The starting design is an antibody Fv that sits on an EthD domain-containing protein from Xylariales, with both variable domains touching the target. No binding was measured, so every structure and outcome described here is a computational prediction. Residues are numbered sequentially along each chain, not by an antibody scheme.

Target sequence: MSSKQVIVNILYPKEAASNFDMEYYIKTHMPLVQKIWGPLGLKSWTVGTVNPESGFHVQAFLVWDSLDAFEKAPADEIFGDIKNFTNATPVRWVGQLYGHSAISS

Starting design: VH: QVQLVQSGGEVKKPGASVKVSCKASGYDFTKSVISWVRQAPGQGLEWMGWINPKNGFTNYEQKFQGRVTMTTDTSTGTAYMELRSLTSDDTAVYYCARDIIYDSDGSEEDNQEVWGQGTTVTVSS VL: DIQLTQSPDSLAVSLGERATINCKSSQSLQFLSPNLYPLAWYQQKPGQPPKLLIYWQNRRASGVPDRFSGSGSGTDFTLTISSLQAEDVAVYYCQQDLNFIGTFGGGTKVDIK

Predicted complex (target, then binder):
């Protein structure tokens, strides 16, 4: 049986790298995301930079209970907030979650 | 009370520049973007661009690229729009507007746009 | 570049009757989620700034009466006034900002018949 959980990856284009407020993103935007989506099926979020050769410079890696949960969740407040930390729209990748581990050092 | 108060009307000659101010009050100026929209006499609304007051990030409509500069002064809570190389086609009422605030503390005003009263700019040859 | 075409250009409706205004986009306005569209409707009366009525396609802004509703998807959007009142005589504009670059439709003037 395949996992019903999904990965929703939100990727910000490299052309906007100098126009991305990471402090706002982490300290204001992602808490807003957690407040709204946490009760609705968002299970974790991880934000990091990526090398610019990928075409992107920031990714948000989101684990959701299901794709249906993500697609039904109200998104207007969250996606409406994007102008507060960048001036370019991200892309969205969706994939099925097959495994996860957190390894202590 | 949240409000945006714009500078007074101006008469300019072709080739000049104009700088319109928009003073915000009643909310944290850095919480939302400020958009600029104009309306020529008897015409519809024309979007010009927006600026994020916290970090100065902008997007401009293509026809204004190179002629418009939007800035803010967070110490006074004031947004500015400067339009250069004016022609008679730039005669219009210029509005500033604050977008809905999405990181809301439950204020009713966060779920509304707030518009300035408009600034009439007349470019006469 | 995204173009918005409103129809009709003007509309006369009897008091208490339904008014319907259409806005068609040159491309799909879907933004990141299947039911999320950055499409807004504004009302403007003479000598006044525009007033936001509807945002994200179907959400009423605070203080907007229930008779105003937005609908549509993809490229085709509608503002409906279910029972026209005298104070609804105005010009109505649709606006999109899908790529954080806005455009307005040309406007629809609504009058009482």
């Amino acid at each position: 049986m395949s996992s019903k959980q999904v990965i929703v990856n939100i990727l910000y284009p490299k052309e906007a790298a100098s126009n991305f407020d990471m402090e706002y993103y982490i300290k204001t935007h992602m808490p807003l995301v957690q407040k709204i989506w946490g009760p609705l099926g968002l299970k974790s979020w991880t934000v990091g930079t990526v090398n610019p050769e990928s075409g992107f410079h920031v990714q948000a890696f989101l684990v959701w209970d299901s794709l249906d949960a993500f697609e039904k969740a109200p998104a207007d407040e969250i996606f409406g907030d994007i102008k507060n930390f960048t001036n370019a729209t991200p892309v969205r990748w969706v994939g099925q979650l097959y495994g996860h581990s957190a390894i202590s050092s | 009370q949240v409000q945006l108060v714009q500078s007074g009307g101006e008469v300019k000659k072709p080739g000049a520049s104009v700088k319109v101010s928009c003073k915000a009050s009643g909310y944290d100026f850095t919480k939302s973007v400020i958009s600029w929209v104009r309306q020529a006499p008897g015409q519809g609304l024309e979007w010009m661009g927006w600026i994020n007051p916290k970090n100065g990030f902008t997007n401009y409509e293509q026809k204004f690229q190179g002629r418009v500069t939007m800035t803010t002064d967070t110490s006074t809570g004031t947004a500015y729009m400067e339009l250069r190389s004016l022609t008679s086609d730039d005669t219009a009422v210029y509005y500033c507007a604050r977008d809905i605030i999405y990181d809301s503390d439950g204020s009713e005003e966060d779920n509304q746009e707030v518009w300035g009263q408009g600034t009439t700019v007349t470019v006469s040859s | 570049d995204i173009q918005l075409t409103q129809s009709p250009d003007s509309l006369a409706v009897s008091l208490g009757e339904r008014a319907t205004i259409n806005c068609k986009s040159s491309q799909s306005l879907q933004f990141l989620s299947p039911n999320l569209y950055p499409l807004a409707w504004y009302q403007q009366k003479p000598g006044q700034p525009p007033k936001l009525l509807i945002y994200w396609q179907n959400r009423r802004a605070s203080g907007v009466p229930d008779r105003f509703s937005g609908s549509g998807s993809g490229t085709d959007f509608t503002l409906t006034i279910s029972s026209l009142q005298a104070e609804d005589v105005a010009v109505y504009y649709c606006q999109q900002d899908l790529n954080f670059i806005g455009t307005f439709g040309g406007g629809t003037k609504v009058d009482i018949k």

The Fv covers a helical stretch of the target, roughly D76 to F85, and the loop and strand that follow. Heavy-chain CDR-H2 lies against the target's N19 to D21 and K83 to N87. Light-chain CDR-L1 gathers around the target's F79, while CDR-L3 meets K83 and its neighbours. Each mutant is compared with the baseline, meaning the best design so far.

With heavy-chain N52->D and light-chain L32->A, the predicted affinity for the target falls steeply. The model can no longer place the binder reliably. In the baseline, N52 hydrogen-bonds to the backbone of the target's K83 and N84, and L32 rests on its F79 and P90. Aspartate lacks the amide hydrogen donor and alanine lacks the bulk, so either change could be responsible.

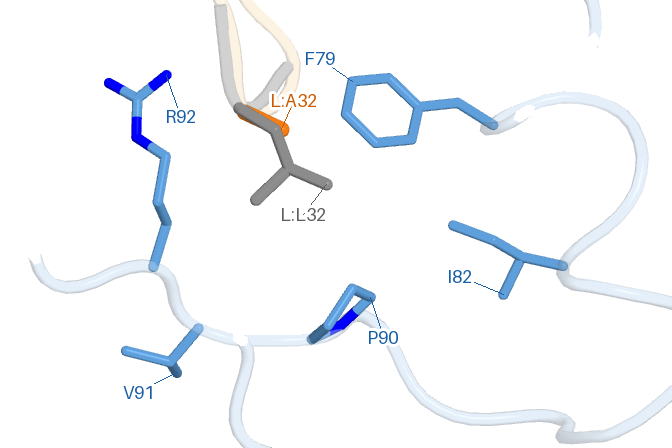
Light-chain L32->A near the target's F79, P90 and R92, with the old side chain gray, the new one orange and target residues blue. Dashes in these pictures mark polar contacts in a single prediction; the text follows the consensus of the predictions, so the two can differ.

Light-chain L36->P likely leaves complex formation unaffected. Proline touches the target's A75, D76 and F79 as leucine does, suggesting that a compact nonpolar ring is an adequate substitute in this part of CDR-L1. The baseline keeps leucine.

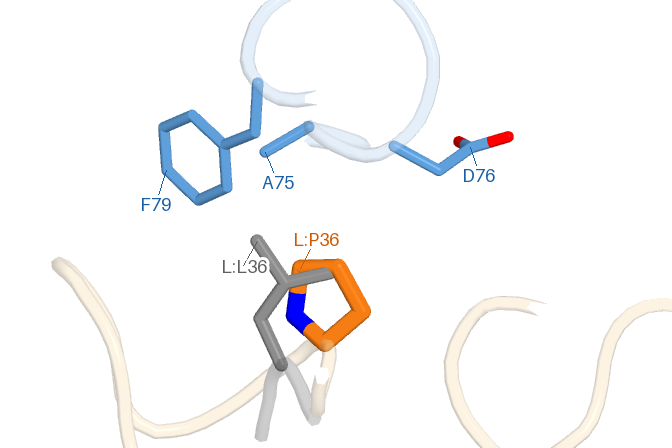
Light-chain L36->P beside the target's A75, D76 and F79.

Following light-chain P34->W, the binder is expected to bind less tightly. Proline rests against the target's E71, whereas tryptophan leaves it for F70, F79 and R92. The wider reach brings no benefit, perhaps because proline helps shape CDR-L1 or because the indole fits awkwardly. The change is dropped.

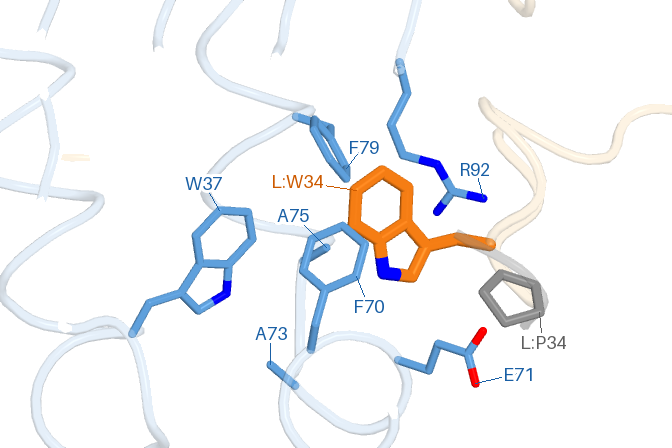
Light-chain P34->W among the target's F70, E71, F79 and R92.

After heavy-chain I101->T, the modelled complex stays about as stable as before. Neither side chain keeps a steady contact with the target, which probably explains why this CDR-H3 position tolerates added polarity. Isoleucine remains.

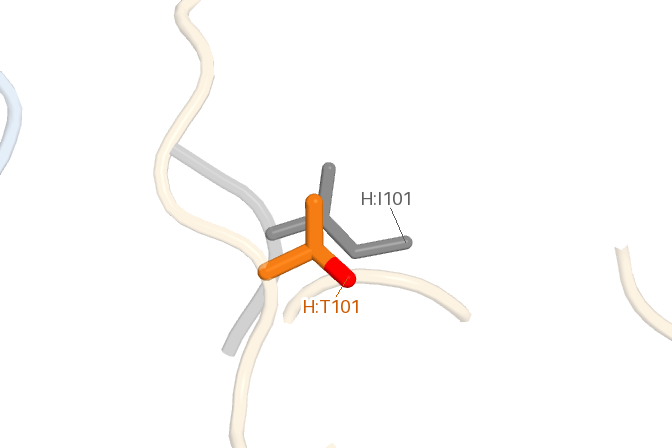
Heavy-chain I101->T, with no target residue close enough to be drawn.

With heavy-chain K31->R and light-chain L32->Y, the predicted affinity falls. Arginine, like lysine, only grazes the target's N84. Tyrosine keeps leucine's contacts with the target's F79 and P90 and its backbone bond to R92, while also reaching I10 and hydrogen-bonding to the P90 backbone. These additions do not explain the decline, and the paired changes cannot be separated. Neither is kept.

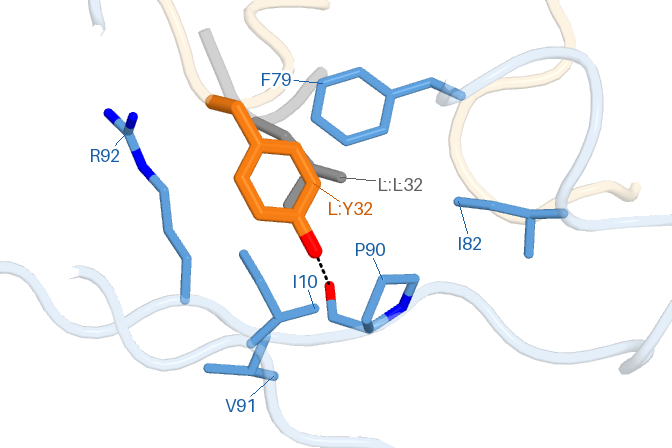
Light-chain L32->Y beside the target's I10, F79, P90 and R92.

Combining light-chain L32->I and F100->W likely disfavors complex formation. Isoleucine preserves the contacts of L32 and adds the target's I10 and V91. Tryptophan stays on the target's I82, K83 and N87, but trades phenylalanine's packing against A88 and T89 for a hydrogen bond to the A88 backbone. Heavy-chain N52 and F57 also lose part of their hold. The larger ring may shift the Fv, although isoleucine could contribute, and the baseline stands.

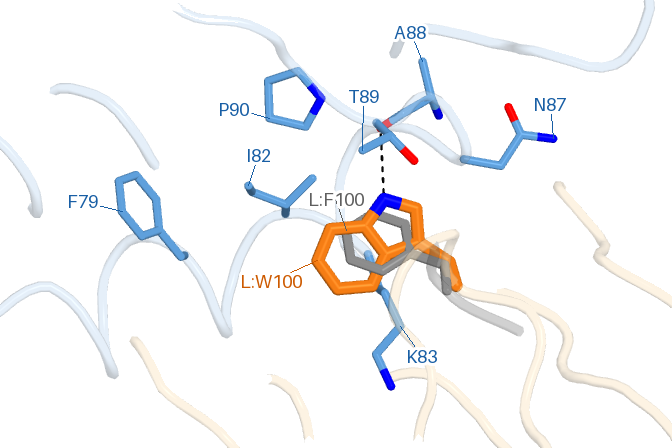
Light-chain F100->W against the target's I82, K83, N87, A88 and T89.

Following light-chain D97->F, the binder is predicted to hold the target less tightly. Aspartate forms a salt bridge with the target's K83, whereas phenylalanine finds no lasting contact, and light-chain F100 slips off the target's N87. This single change suggests that the lysine needs a negatively charged partner in CDR-L3, so aspartate stays.

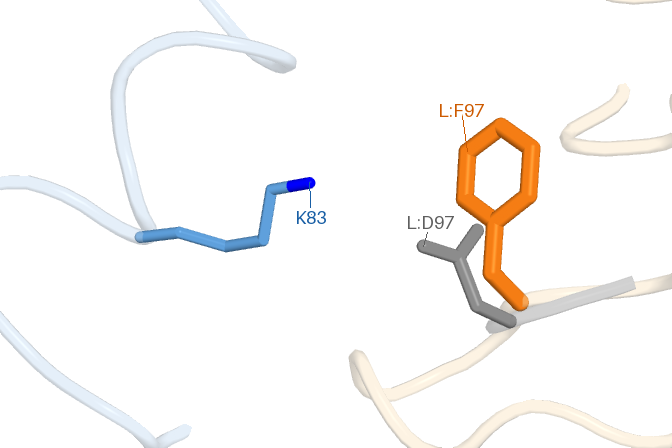
Light-chain D97->F near the target's K83.

After heavy-chain V33->T, the computed complex holds much as before. Threonine has nearly the shape of valine and leans on the target's K83 in the same way, so shape seems to matter more here than polarity. Light-chain F100 loses touch with the target's N87 at no evident cost. Valine is retained.

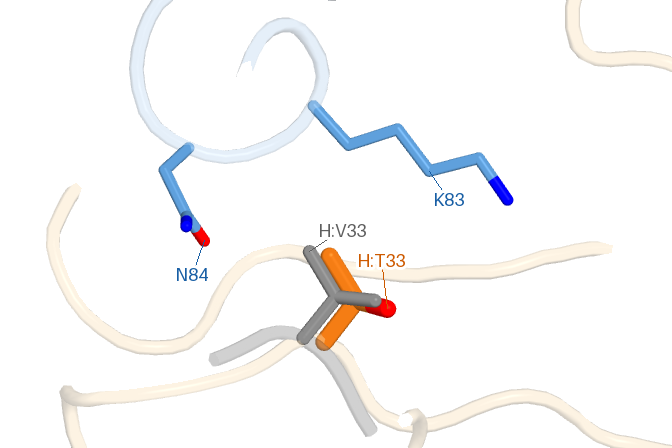
Heavy-chain V33->T beside the target's K83 and N84.

With light-chain Y55->D, the predicted affinity stays about where it was. This framework position has no persistent target contact as either residue, so the new charge apparently has little to act on. The baseline is unchanged.

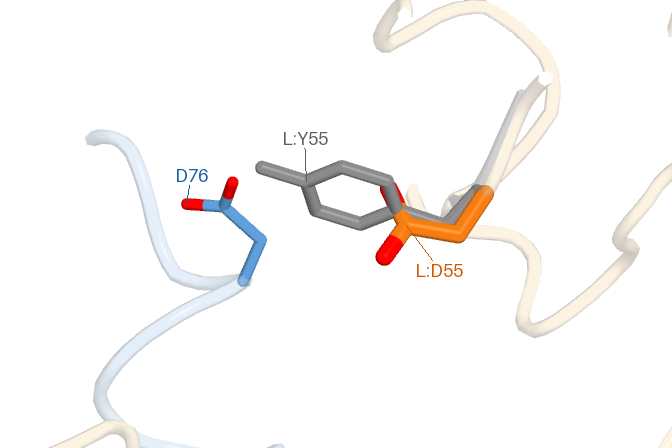
Light-chain Y55->D, with the target's D76 nearby.

Heavy-chain F57->H together with light-chain N99->T likely leaves complex formation unaffected. Phenylalanine spreads over the target's N19, F20, F85 and T86, while histidine keeps only N19 and hydrogen-bonds to it. Heavy-chain N59 also gains a hydrogen bond to the target's N87, so polar contacts may offset the lost packing. Light-chain position 99 only brushes the target's T89 either way. The pair is not adopted.

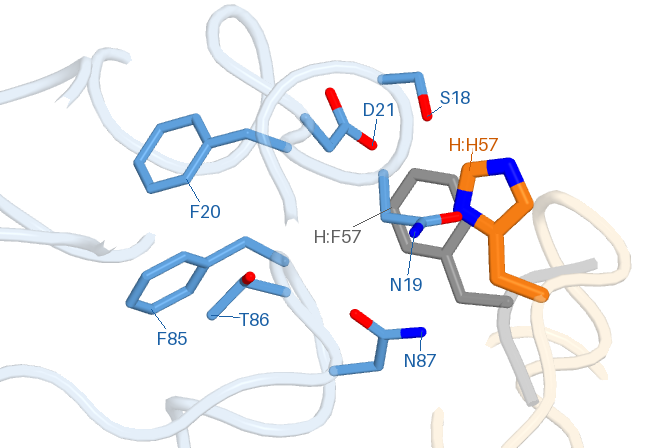
Heavy-chain F57->H near the target's N19, F20, F85 and T86.

Following heavy-chain F57->W and light-chain L98->I, the binder is expected to bind about as tightly as the baseline. Tryptophan hydrogen-bonds to the target's N19 and covers F20, D21 and T86, giving up F85, while heavy-chain N52 loses its bond to the target's N84. Isoleucine comes only marginally into contact with the target's T89. Heavy-chain position 57 thus seems to accept aromatic rings of different sizes, and the baseline stays.

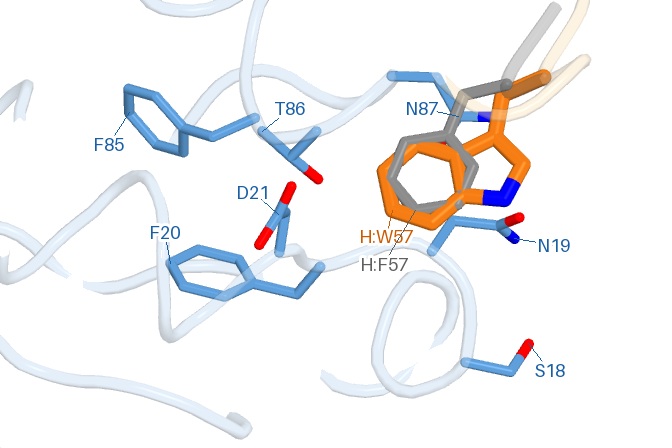
Heavy-chain F57->W near the target's N19, F20, D21 and T86.

Owing to light-chain L36->F, the predicted complex strengthens. Phenylalanine meets the same target residues as leucine, A75, D76 and F79, but its broad ring may cover this patch more fully than leucine or proline can. Light-chain F31 gains the target's A75 and P90, and L32 gains I10. The improvement comes despite heavy-chain losses, including the salt bridge from K54 to the target's D21. This mutant becomes the baseline.

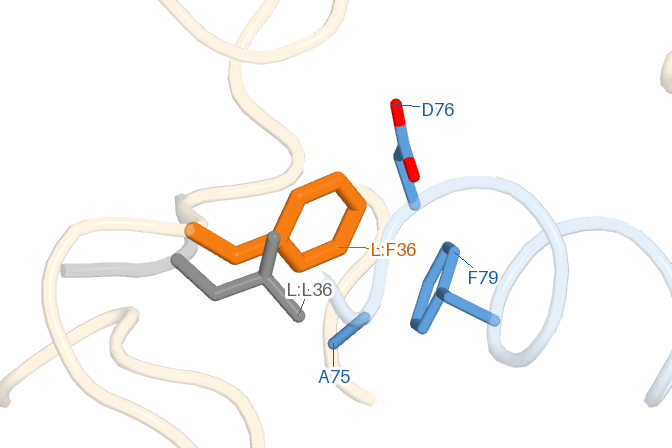
Light-chain L36->F beside the target's A75, D76 and F79.

With heavy-chain N55->D and F57->L, the predicted affinity drops sharply. In the baseline, N55 hydrogen-bonds to the backbone of the target's N84. Aspartate loses that bond and places a negative charge near the target's D21. Leucine gives up the target's F20 and F85, and heavy-chain N59 loses its bond to the N87 backbone. Heavy-chain K54 regains its salt bridge without rescuing the design. Charge repulsion is a plausible cause, but so is removal of the aromatic ring, and both changes are discarded.

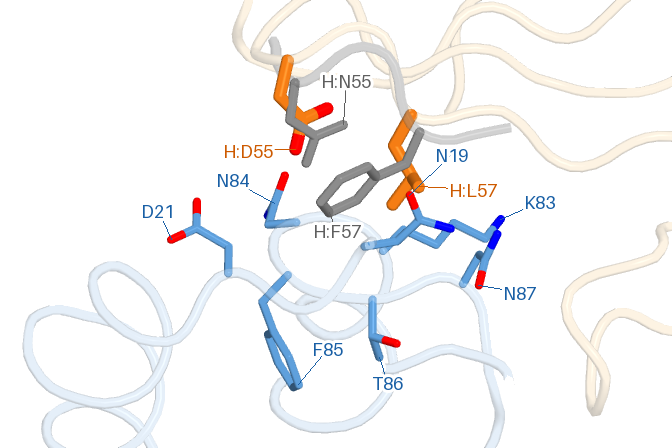
Heavy-chain N55->D and F57->L near the target's N19, D21, N84 and T86.

The pairing of light-chain S33->E and N99->H likely disfavors complex formation. Serine touches the target's E71 and hydrogen-bonds to the A73 backbone. Glutamate turns instead to F70 and F79 and forms a salt bridge with R92, while light-chain F31 and L32 lose their recently gained contacts. Histidine, like asparagine, scarcely reaches the target's T89. Rearrangement of CDR-L1 may cost more than the salt bridge returns, though neither change is tested alone. The baseline holds.

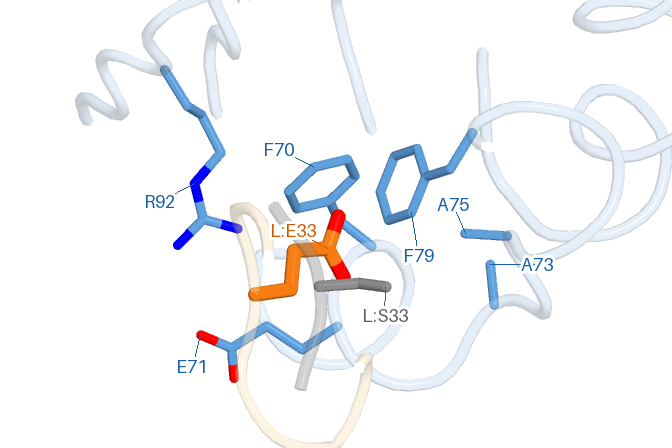
Light-chain S33->E among the target's F70, E71, A73, F79 and R92.

Following light-chain D97->F and F100->E, the binder is predicted to bind far less tightly. The salt bridge to the target's K83 disappears again, and glutamate only skims the surface from I82 to T89 on which F100 rests. The decline is larger than for D97->F alone on the earlier baseline, suggesting that the hydrophobic ring at position 100 matters in its own right. Neither change is carried forward.

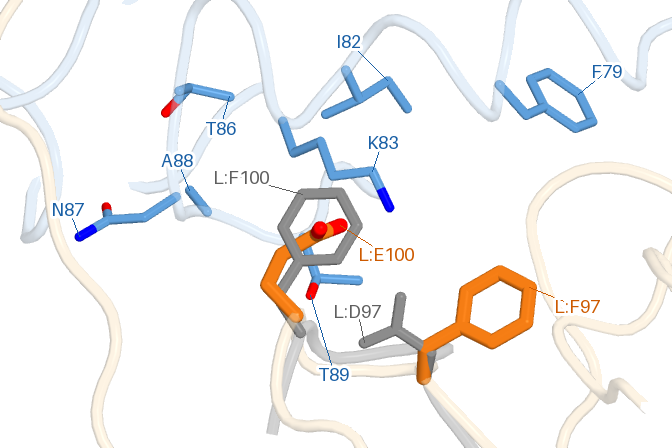
Light-chain D97->F and F100->E near the target's I82, K83, N87 and T89.

Owing to heavy-chain N111->K and light-chain P38->A, the modelled complex strengthens. Heavy-chain position 111 has no steady target contact before or after, and alanine gives up proline's contact with the target's F79. Meanwhile, light-chain L32 settles onto the target's F79 and P90 and F31 onto T89, as a few other light-chain contacts fade. Removing proline may let CDR-L1 reseat itself, but the lysine could also act indirectly. Both changes enter the baseline.

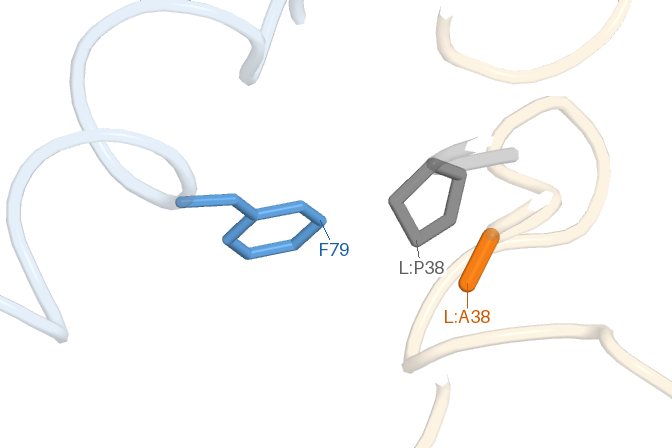
Light-chain P38->A near the target's F79.

With heavy-chain D28->T and I101->D, the predicted affinity is essentially unchanged. Neither position engages the target consistently, which fits the earlier tolerance of threonine at 101. Light-chain S33 loses contact with the target's F79 without apparent penalty. The changes are not kept.

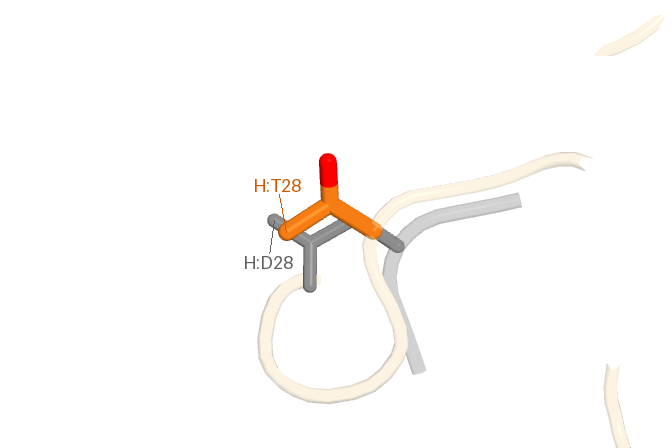
Heavy-chain D28->T, with no target residue close enough to be drawn.

The best design overall carries light-chain L36->F and P38->A and heavy-chain N111->K. It is predicted to bind better than the starting design, and its interface is modelled with confidence.

Final design: VH: QVQLVQSGGEVKKPGASVKVSCKASGYDFTKSVISWVRQAPGQGLEWMGWINPKNGFTNYEQKFQGRVTMTTDTSTGTAYMELRSLTSDDTAVYYCARDIIYDSDGSEEDKQEVWGQGTTVTVSS VL: DIQLTQSPDSLAVSLGERATINCKSSQSLQFLSPNFYALAWYQQKPGQPPKLLIYWQNRRASGVPDRFSGSGSGTDFTLTISSLQAEDVAVYYCQQDLNFIGTFGGGTKVDIK

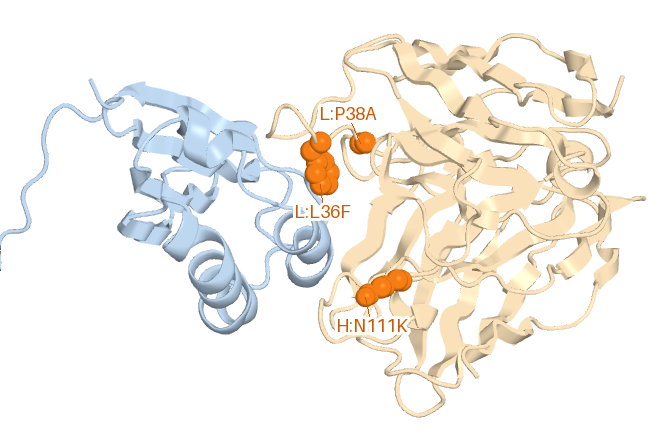
The whole final complex, with the target pale blue, the binder pale orange and side chains that differ from the start as orange spheres.

Against this target, the predictions favor nonpolar cover around F79 and charge complementarity at K83. Light-chain F31, L32 and F36 surround the target's F79, with phenylalanine the best residue tried at 36 and every mutant replacing L32 faring worse, albeit alongside another change. The target's K83 calls for an acid at light-chain 97, joined in the final design by heavy-chain D99, with packing from heavy-chain V33 and W50. Phenylalanine is favored at light-chain 100, against the target's I82 and N87 to T89, and light-chain R59 pairs with the target's D76. On the heavy chain, the favored designs keep neutral amides at 52, 55 and 59, near the target's backbone, and an aromatic ring at 57.

The predictions argue against removing the partner of the target's K83 or putting tryptophan at light-chain 34. Less certainly, they discourage acids at heavy-chain 52 and 55 and glutamate at light-chain 33 and 100. Additional contacts alone do not ensure a better predicted complex, so well-fitting side chains at these central positions deserve priority over a wider reach.